Researcher: Our nanobody covers a surface of strands, loops and a short stretch of helix on an NAD(P)/FAD-dependent oxidoreductase from Microbacterium. Residues are numbered sequentially along each chain, not by an antibody scheme.

Target: MSVTSVLVAGAGPRGFAASTAFARRGLEVALVERGRERPGDGELEPGGDVRLELTLVGAVDVDSHVEAELSNGRVENYDAIVIADGRAAEQVAAGASSHRVFVLGDADDIEALADRVIRGGAQSPR

Starting nanobody: QVQLQESGGGLVQPGGSLRLSCAASGLVDSIFATGWFRQAPGKEREFVAMILMKIGMADYADSVKGRFTISRDNGKNTVYLQMDSLKPEDTAVYYCAAALEYTDDYSDPDNYDSWGQGTQVTVSS

Co-folded model of the target and the binder:
């Protein structure tokens, strides 16, 4: 299974940059942001979707994908989740890391993260 | 409105097990998360576990992780707390609670809108 869709939680400068890196690699990107203002000039690549006043509440890795519950009560499916709003993985995914849930920290290399996200979904499921 | 009723408390020896139930009635589909809290005599109410009702994501206090398991039934009307490897320090009144809105911190009792009456758990030799 290859990664084709990704949810990025948090649209600060690094979350937006990560979303752009994913879009350049051909992924469908959804970017959710707690605030009311669109980040940047809206230069996210075609196929990107910036959704304001929305945050990731929790996620469960169900092997074939991640079920993501959003603050509006909707449950959406993604191949991967990137947490870029300062929260640790256990605050969102019940303390368990999965090969589909990633954290973008302040010191992380965004291009390397994007490569890991894509490779993580290419591994054989167990 | 949502009403909650706990059951399953009792007296058990150290190392034993108990299963608590939290039955919800009323507007049960409005529950975002169900939590378990506990309060020992002279102490503040503390977080034990929570579960997101739609996707089943669960989280636990460090002191119970690996020993307690929160779950829900198919109808999502009842939430369970399976308590294994019980210790004397687990002795408390256990409360279930329902959060009806999103919050950043489901470990904070102030973010829960409805509470049960509590059930006593006593772990003693």
């Amino acid at each position: 299974m290859s990664v084709t869709s990704v949810l990025v939680a948090g649209a600060g400068p690094r979350g937006f940059a990560a979303s752009t890196a994913f879009a350049r690699r051909g992924l469908e990107v959804a970017l959710v942001e707690r605030g009311r203002e669109r980040p940047g000039d809206g230069e996210l690549e075609p196929g990107g979707d910036v959704r304001l006043e929305l945050t990731l509440v929790g996620a469960v890795d169900v092997d074939s994908h991640v079920e993501a519950e959003l603050s509006n009560g909707r449950v959406e499916n993604y191949d991967a989740i990137v947490i870029a709003d300062g929260r640790a993985a256990e605050q969102v995914a019940a303390g368990a890391s999965s090969h589909r849930v990633f954290v973008l920290g302040d010191a992380d290399d965004i291009e390397a993260l994007a490569d890991r996200v894509i490779r993580g979904g290419a591994q054989s499921p167990r | 409105q949502v009403q909650l009723q706990e059951s399953g408390g009792g007296l058990v020896q150290p190392g034993g097990s108990l299963r608590l139930s939290c039955a919800a009635s009323g507007l049960v589909d409005s529950i975002f998360a169900t939590g378990w809290f506990r309060q020992a005599p002279g102490k503040e109410r503390e977080f034990v576990a929570m579960i997101l009702m739609k996707i089943g994501m669960a989280d636990y206090a460090d002191s119970v992780k690996g020993r307690f398991t929160i779950s829900r039934d198919n109808g999502k009307n009842t939430v369970y707390l399976q308590m294994d490897s019980l210790k004397p320090e687990d002795t408390a009144v256990y409360y279930c609670a329902a959060a009806l809105e999103y919050t950043d911190d489901y470990s904070d009792p102030d973010n829960y809108d409805s509470w049960g009456q509590g059930t006593q758990v006593t772990v003693s030799s």

How do they meet?

Modeller: All structures here are computed, so every effect on binding is a prediction, not a measurement. The binder's CDR2 lies across the target's strands, around Val57 to Val60, Glu69 and Val75. Phe32 in CDR1 touches the target's Glu69 and Gly73, while Tyr102 and Asp104 in CDR3 reach its Arg34.

Researcher: The first round makes I55M in CDR2. What happens?

Modeller: It is predicted to bind far worse. Ile55 rests against the target's Gly58, Ala59, Val60, Glu69 and Val75, and with methionine no reliable pose emerges. This patch probably suits a compact, branched side chain better than a long, flexible one.

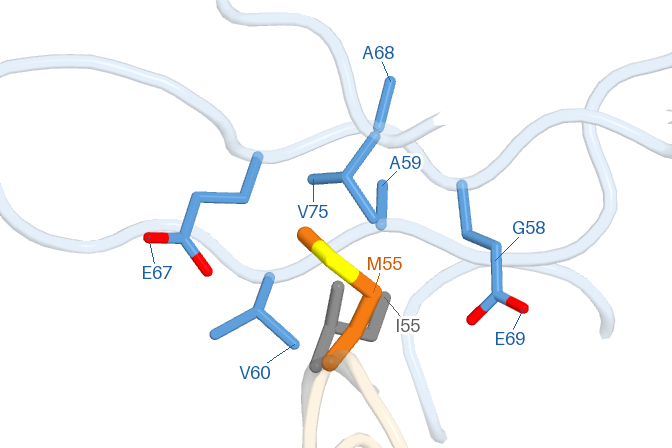
I55M overlaid on the parent's pose near target Val60, Glu69 and Val75, with the old side chain gray, the new one orange and the target blue. Here and below, any dashes link polar atoms that lie close in one sampled model; the text goes by what most predictions agree on, which may be fewer bonds.

Researcher: What about A58T in CDR2 with T103S in CDR3?

Modeller: The pair is expected to help, and the result becomes the parent sequence. Neither old residue has a steady contact; Thr58 now grazes the target's Gly95, while Ser103 has no steady partner. The binder's Met57 shifts from Ala93 and Ala94 to Gly95, and the backbone of its Tyr106 gains a hydrogen bond to Gln91. The benefit may be indirect, and neither mutation can be singled out.

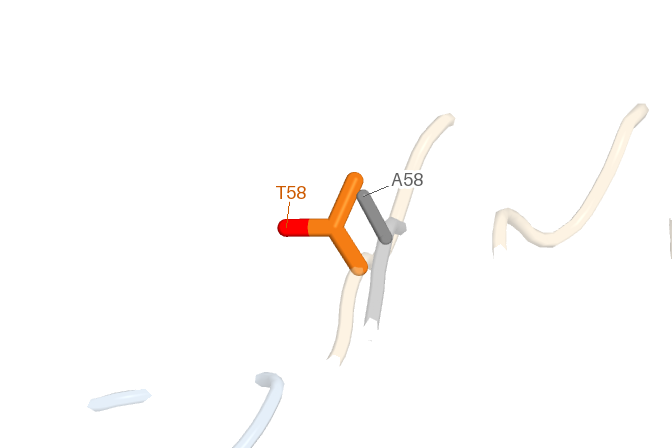
A58T, with no target residue close enough to be drawn.

Researcher: And F32E in CDR1 with Y102N in CDR3?

Modeller: That variant is far inferior by the score and has no trustworthy pose. In this parent Phe32 makes no steady contact, but Tyr102 lies against the target's Val57 and Ser71 and hydrogen-bonds to Thr55. Asparagine may be too small to replace that ring, or the new glutamate may be repelled by the target's Glu69.

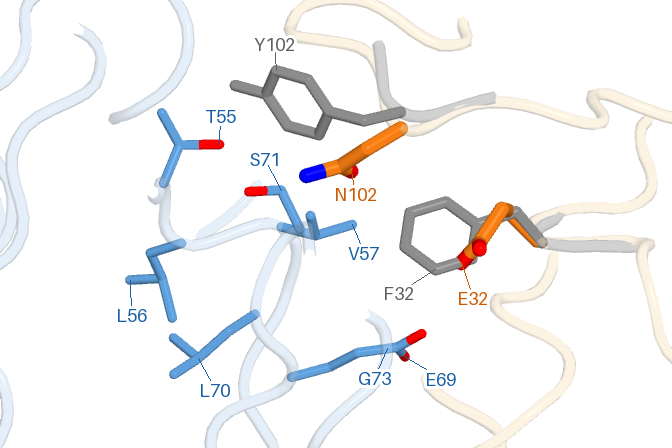
F32E and Y102N overlaid on the parent's pose, with target Thr55, Val57, Glu69 and Ser71.

Researcher: How does D59L in CDR2 fare with Y106F in CDR3?

Modeller: Together they are predicted to bind far better, and both are carried forward. Asp59 hydrogen-bonds to the target's Gln91; leucine gives up that bond but nestles against Gln91, Ala94 and Gly95, plausibly a good nonpolar match for this helix. Phe106 keeps the backbone bond to Gln91, which needs no hydroxyl. The binder's Ser103 adds its own backbone bond there, and Asp104 reaches the target's Arg87. The mutations share the credit.

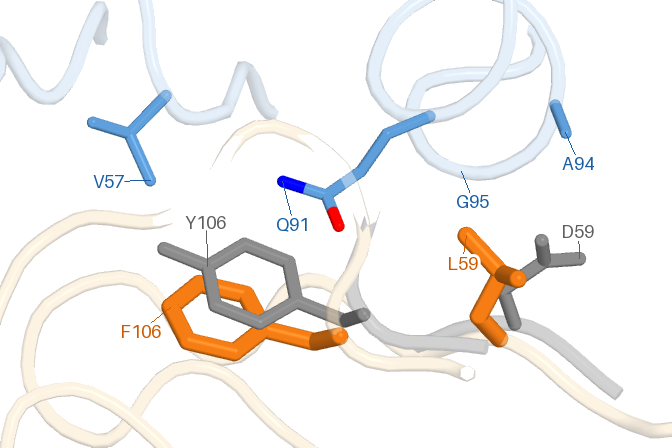
D59L and Y106F, with target Val57, Gln91, Ala94 and Gly95.

Researcher: Suppose CDR2 takes K54R and L59D.

Modeller: This is expected to hurt badly. Arg54 retains lysine's contacts with the target's Glu69, Gly73 and Val75, and even adds a salt bridge to Glu69. However, Asp59 loses leucine's hold on the helix, and Ser103 loses its bond to Gln91. Those losses may outweigh the salt bridge, though arginine could also be at fault.

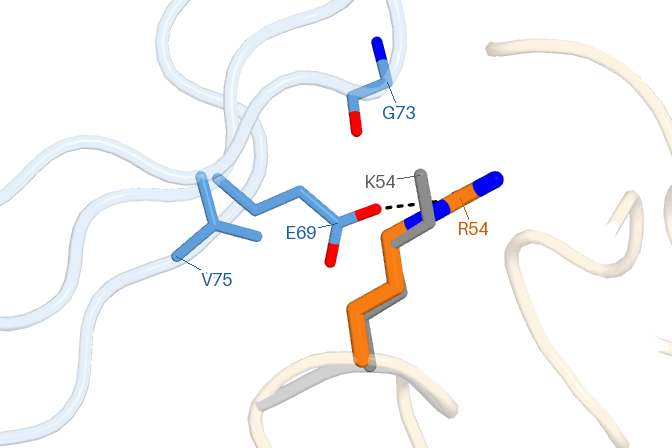
K54R beside target Glu69, Gly73 and Val75.

Researcher: What does K54M do alone?

Modeller: It is predicted to be strongly deleterious, with no dependable pose. Lys54 lies along the target's Glu69 and Val75 and hydrogen-bonds to the backbone of Gly73. Methionine has a similar shape but no charged amino group, which suggests that the tip matters.

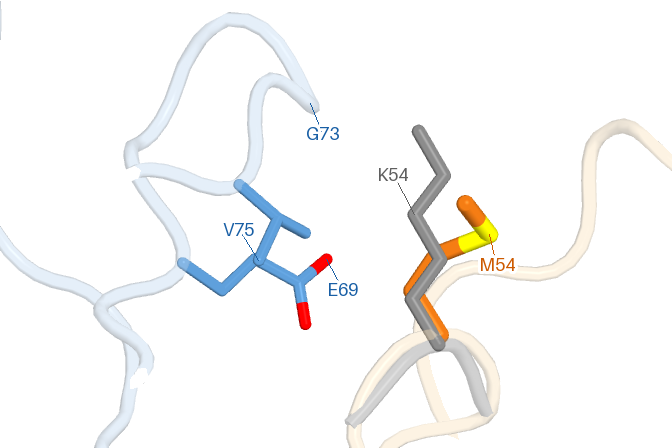
K54M overlaid on the parent's pose, with target Glu69, Gly73 and Val75.

Researcher: Take L52M in CDR2 with D105T in CDR3.

Modeller: By the score, that is far inferior. Met52 keeps leucine's contact with the target's Val57 and adds Glu69, while Thr105 loses aspartate's light touch on Gln91. The binder's Asp104 also stops leaning on Arg87, and Phe106 loses its bond to Gln91. A loosened CDR3 seems a likely cause, but either mutation could be responsible.

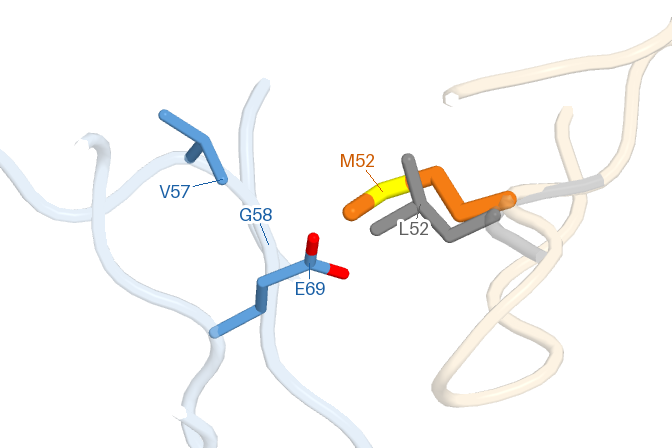
L52M near target Val57, Gly58 and Glu69.

Researcher: What if I55M is combined with Y102V?

Modeller: The combination is predicted to bind much worse and finds no convincing pose. It alters Ile55 on the strands and removes the Tyr102 ring, which in this parent covers the target's Thr55, Val57 and Ser71 and hydrogen-bonds to Arg34. Since I55M alone already fares poorly, we learn little about valine.

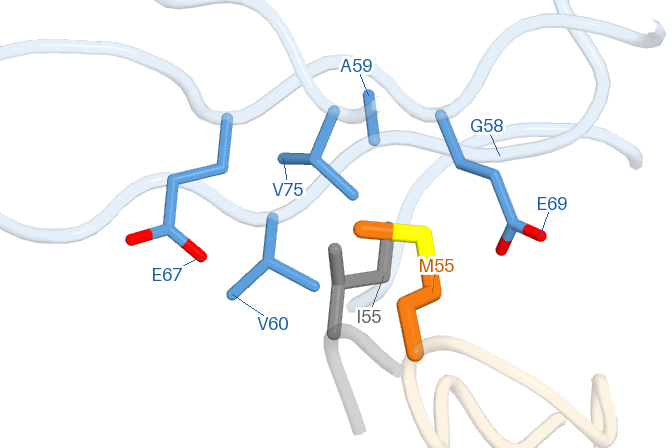
I55M near target Gly58, Ala59, Val60, Glu69 and Val75.

Researcher: How about F32M with M57V in CDR2?

Modeller: These are expected to hurt greatly. Phe32 touches the target's Glu69, Ser71 and Gly73 in this parent, whereas Met32 makes no steady contact. Met57 spans from Gly58 and Val60 on the strand to Gly95 on the helix, but valine only brushes Gly58, Ala59, Val92 and Ala94, perhaps lacking the reach. The binder's Leu59 and Ser103 also lose Gln91, and Asp104 its packing against Arg87.

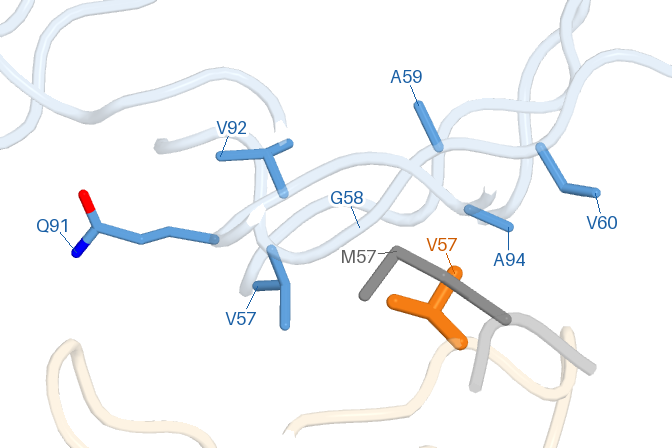
M57V among target Gly58, Ala59, Val92 and Ala94.

Researcher: And F32Y with Y102R?

Modeller: The pair is far inferior by the score, and its placement is uncertain. Position 32 gains a hydroxyl near the target's Glu69, while the ring covering Val57 gives way to a flexible, charged chain. Arginine might be repelled by the target's Arg34, but the two effects cannot be separated.

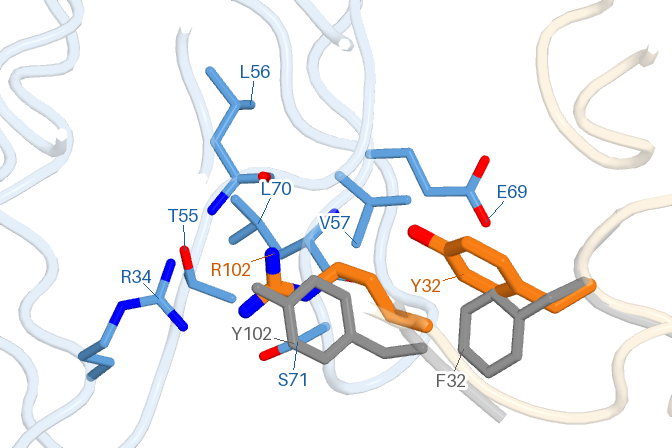
F32Y and Y102R overlaid on the parent's pose, with target Arg34, Val57, Glu69 and Ser71.

Researcher: What comes of K54Y?

Modeller: It is predicted to bind far worse, without a reliable pose. Tyrosine can donate a hydrogen bond, but its rigid, neutral ring probably cannot follow lysine's path past the target's Glu69 to the Gly73 backbone.

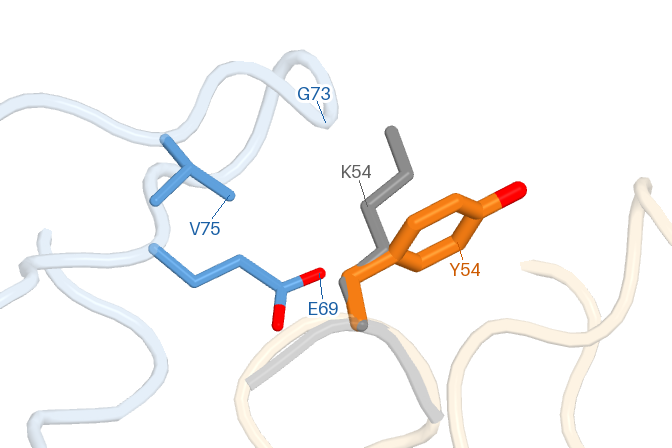
K54Y overlaid on the parent's pose, with target Glu69, Gly73 and Val75.

Researcher: What about M57I?

Modeller: A large deleterious effect is predicted, and no clear pose forms. Isoleucine is still hydrophobic, but like valine it branches close to the backbone. The space between the target's Val60 and Gly95 seems to call for methionine's longer, unbranched chain.

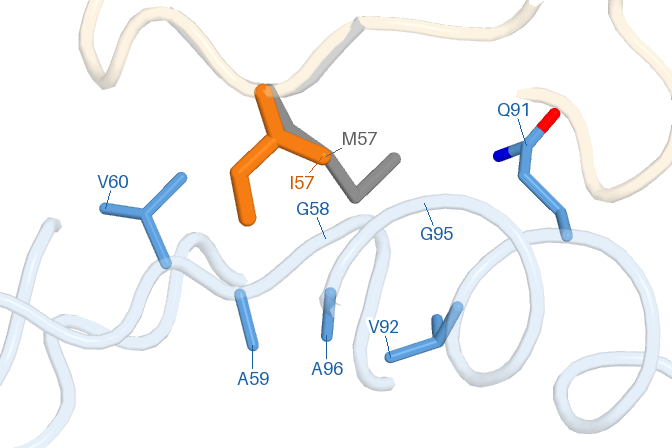
M57I overlaid on the parent's pose, with target Gly58, Val60, Val92 and Gly95.

Researcher: And M57I together with F106Y?

Modeller: That is also expected to hurt badly, with no credible pose. Phe106 bonds to the target's Gln91 through its backbone, so restoring the hydroxyl offers no obvious compensation for losing Met57. M57I alone could account for the result.

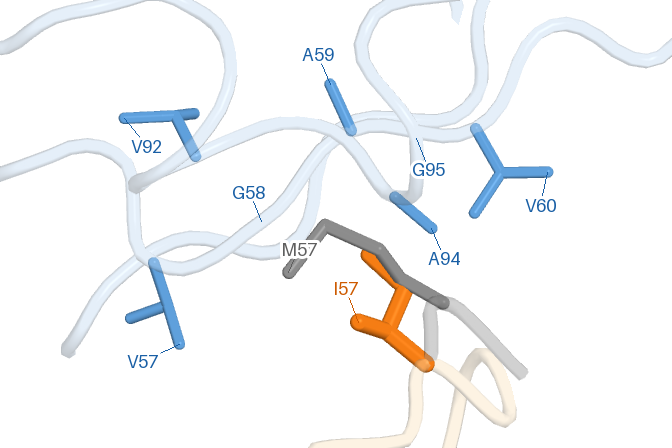
M57I near target Gly58, Val60, Ala94 and Gly95.

Researcher: What does I55W give?

Modeller: A variant predicted to bind much worse, with no settled pose. Tryptophan is probably too bulky for isoleucine's place between the target's Val60 and Val75. Together with methionine, it suggests that shape matters here as well as hydrophobicity.

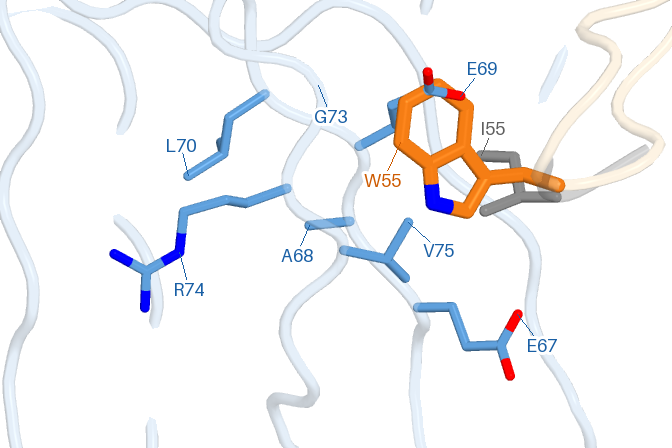
I55W overlaid on the parent's pose, with target Glu67, Glu69, Arg74 and Val75.

Researcher: Consider F32L with K54V.

Modeller: They are predicted to be highly deleterious, leaving the pose unresolved. Both parent residues touch the target's Glu69 and Gly73, and valine cannot supply lysine's hydrogen bond. That fits the other neutral replacements of Lys54, so leucine need not be to blame.

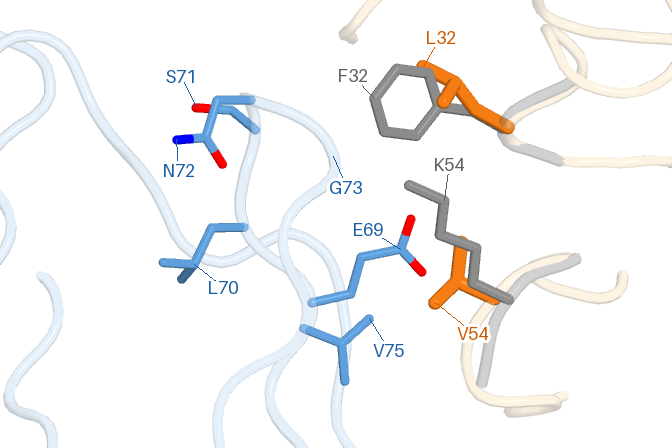
F32L and K54V overlaid on the parent's pose, with target Glu69, Ser71, Gly73 and Val75.

Researcher: What about F32V alone?

Modeller: It is predicted to bind better and becomes the parent sequence. Valine gives up phenylalanine's contacts with the target's Glu69, Ser71 and Gly73. The binder's Tyr102 then leaves Thr55, settles against Glu69 and Gly73, and hydrogen-bonds to Glu69. The smaller side chain may make room for that tyrosine. The other replacements of Phe32 all come with a second mutation, so their own effects are unknown.

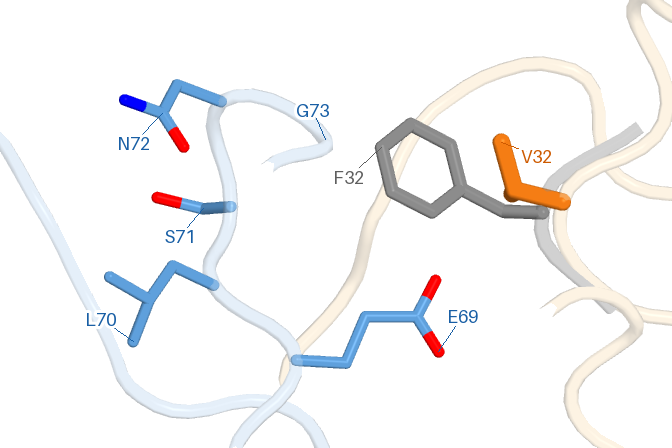
F32V near target Glu69, Ser71 and Gly73.

Researcher: And Y102F with D105G, both in CDR3?

Modeller: That pair is far inferior by the score. Phe102 still touches the target's Glu69, Ser71 and Gly73, but loses Val57 and the hydrogen bond to Glu69. Gly105 replaces a faint contact with a backbone bond to Gln91, yet the pose shifts and the binder's Lys54 comes off Glu69. The missing hydroxyl may matter, as may glycine's flexibility.

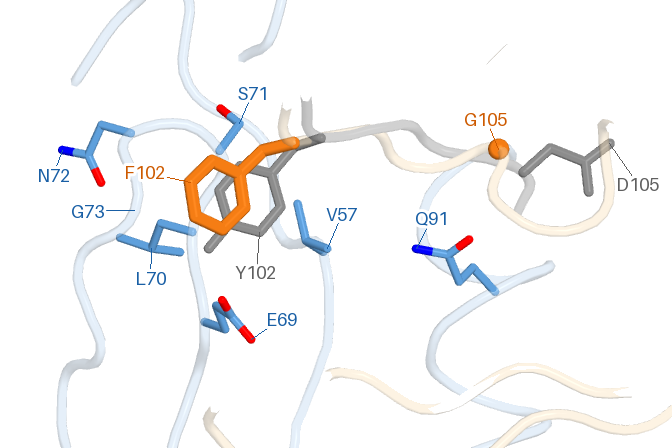
Y102F and D105G, with target Val57, Glu69, Ser71, Gly73 and Gln91.

Researcher: Which design comes out best overall?

Modeller: The one carrying F32V, A58T, D59L, T103S and Y106F. It is predicted to bind far better than the starting nanobody, with a confidently modelled interface.

Its sequence is: QVQLQESGGGLVQPGGSLRLSCAASGLVDSIVATGWFRQAPGKEREFVAMILMKIGMTLYADSVKGRFTISRDNGKNTVYLQMDSLKPEDTAVYYCAAALEYSDDFSDPDNYDSWGQGTQVTVSS

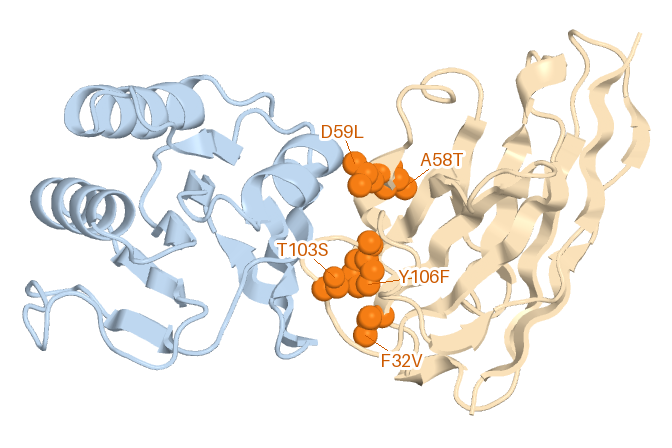
The final complex, with the target pale blue, the binder pale orange and side chains that differ from the start as orange spheres.

Researcher: So what does this target want from a binder?

Modeller: The predictions favor a closely fitted CDR2: Leu52 on the target's Val57, compact Ile55 between Val60 and Val75, unbranched Met57 spanning strand and helix, and nonpolar Leu59 against Ala94 and Gly95. Lys54 supplies a slender, charged chain that passes Glu69 and bonds to the Gly73 backbone.

In CDR3, they favor Tyr102 bonding to the target's Glu69, with a small valine at binder position 32 apparently leaving it room. Acidic Asp104 forms salt bridges with Arg34 and Arg87, and the backbones of Ser103 and Phe106 hold Gln91.

They argue against neutral residues at binder position 54, longer or bulkier ones at 55, and early branching at 57. Replacing Tyr102 or returning to Asp59 also looks unfavorable, though that evidence comes only from paired mutations.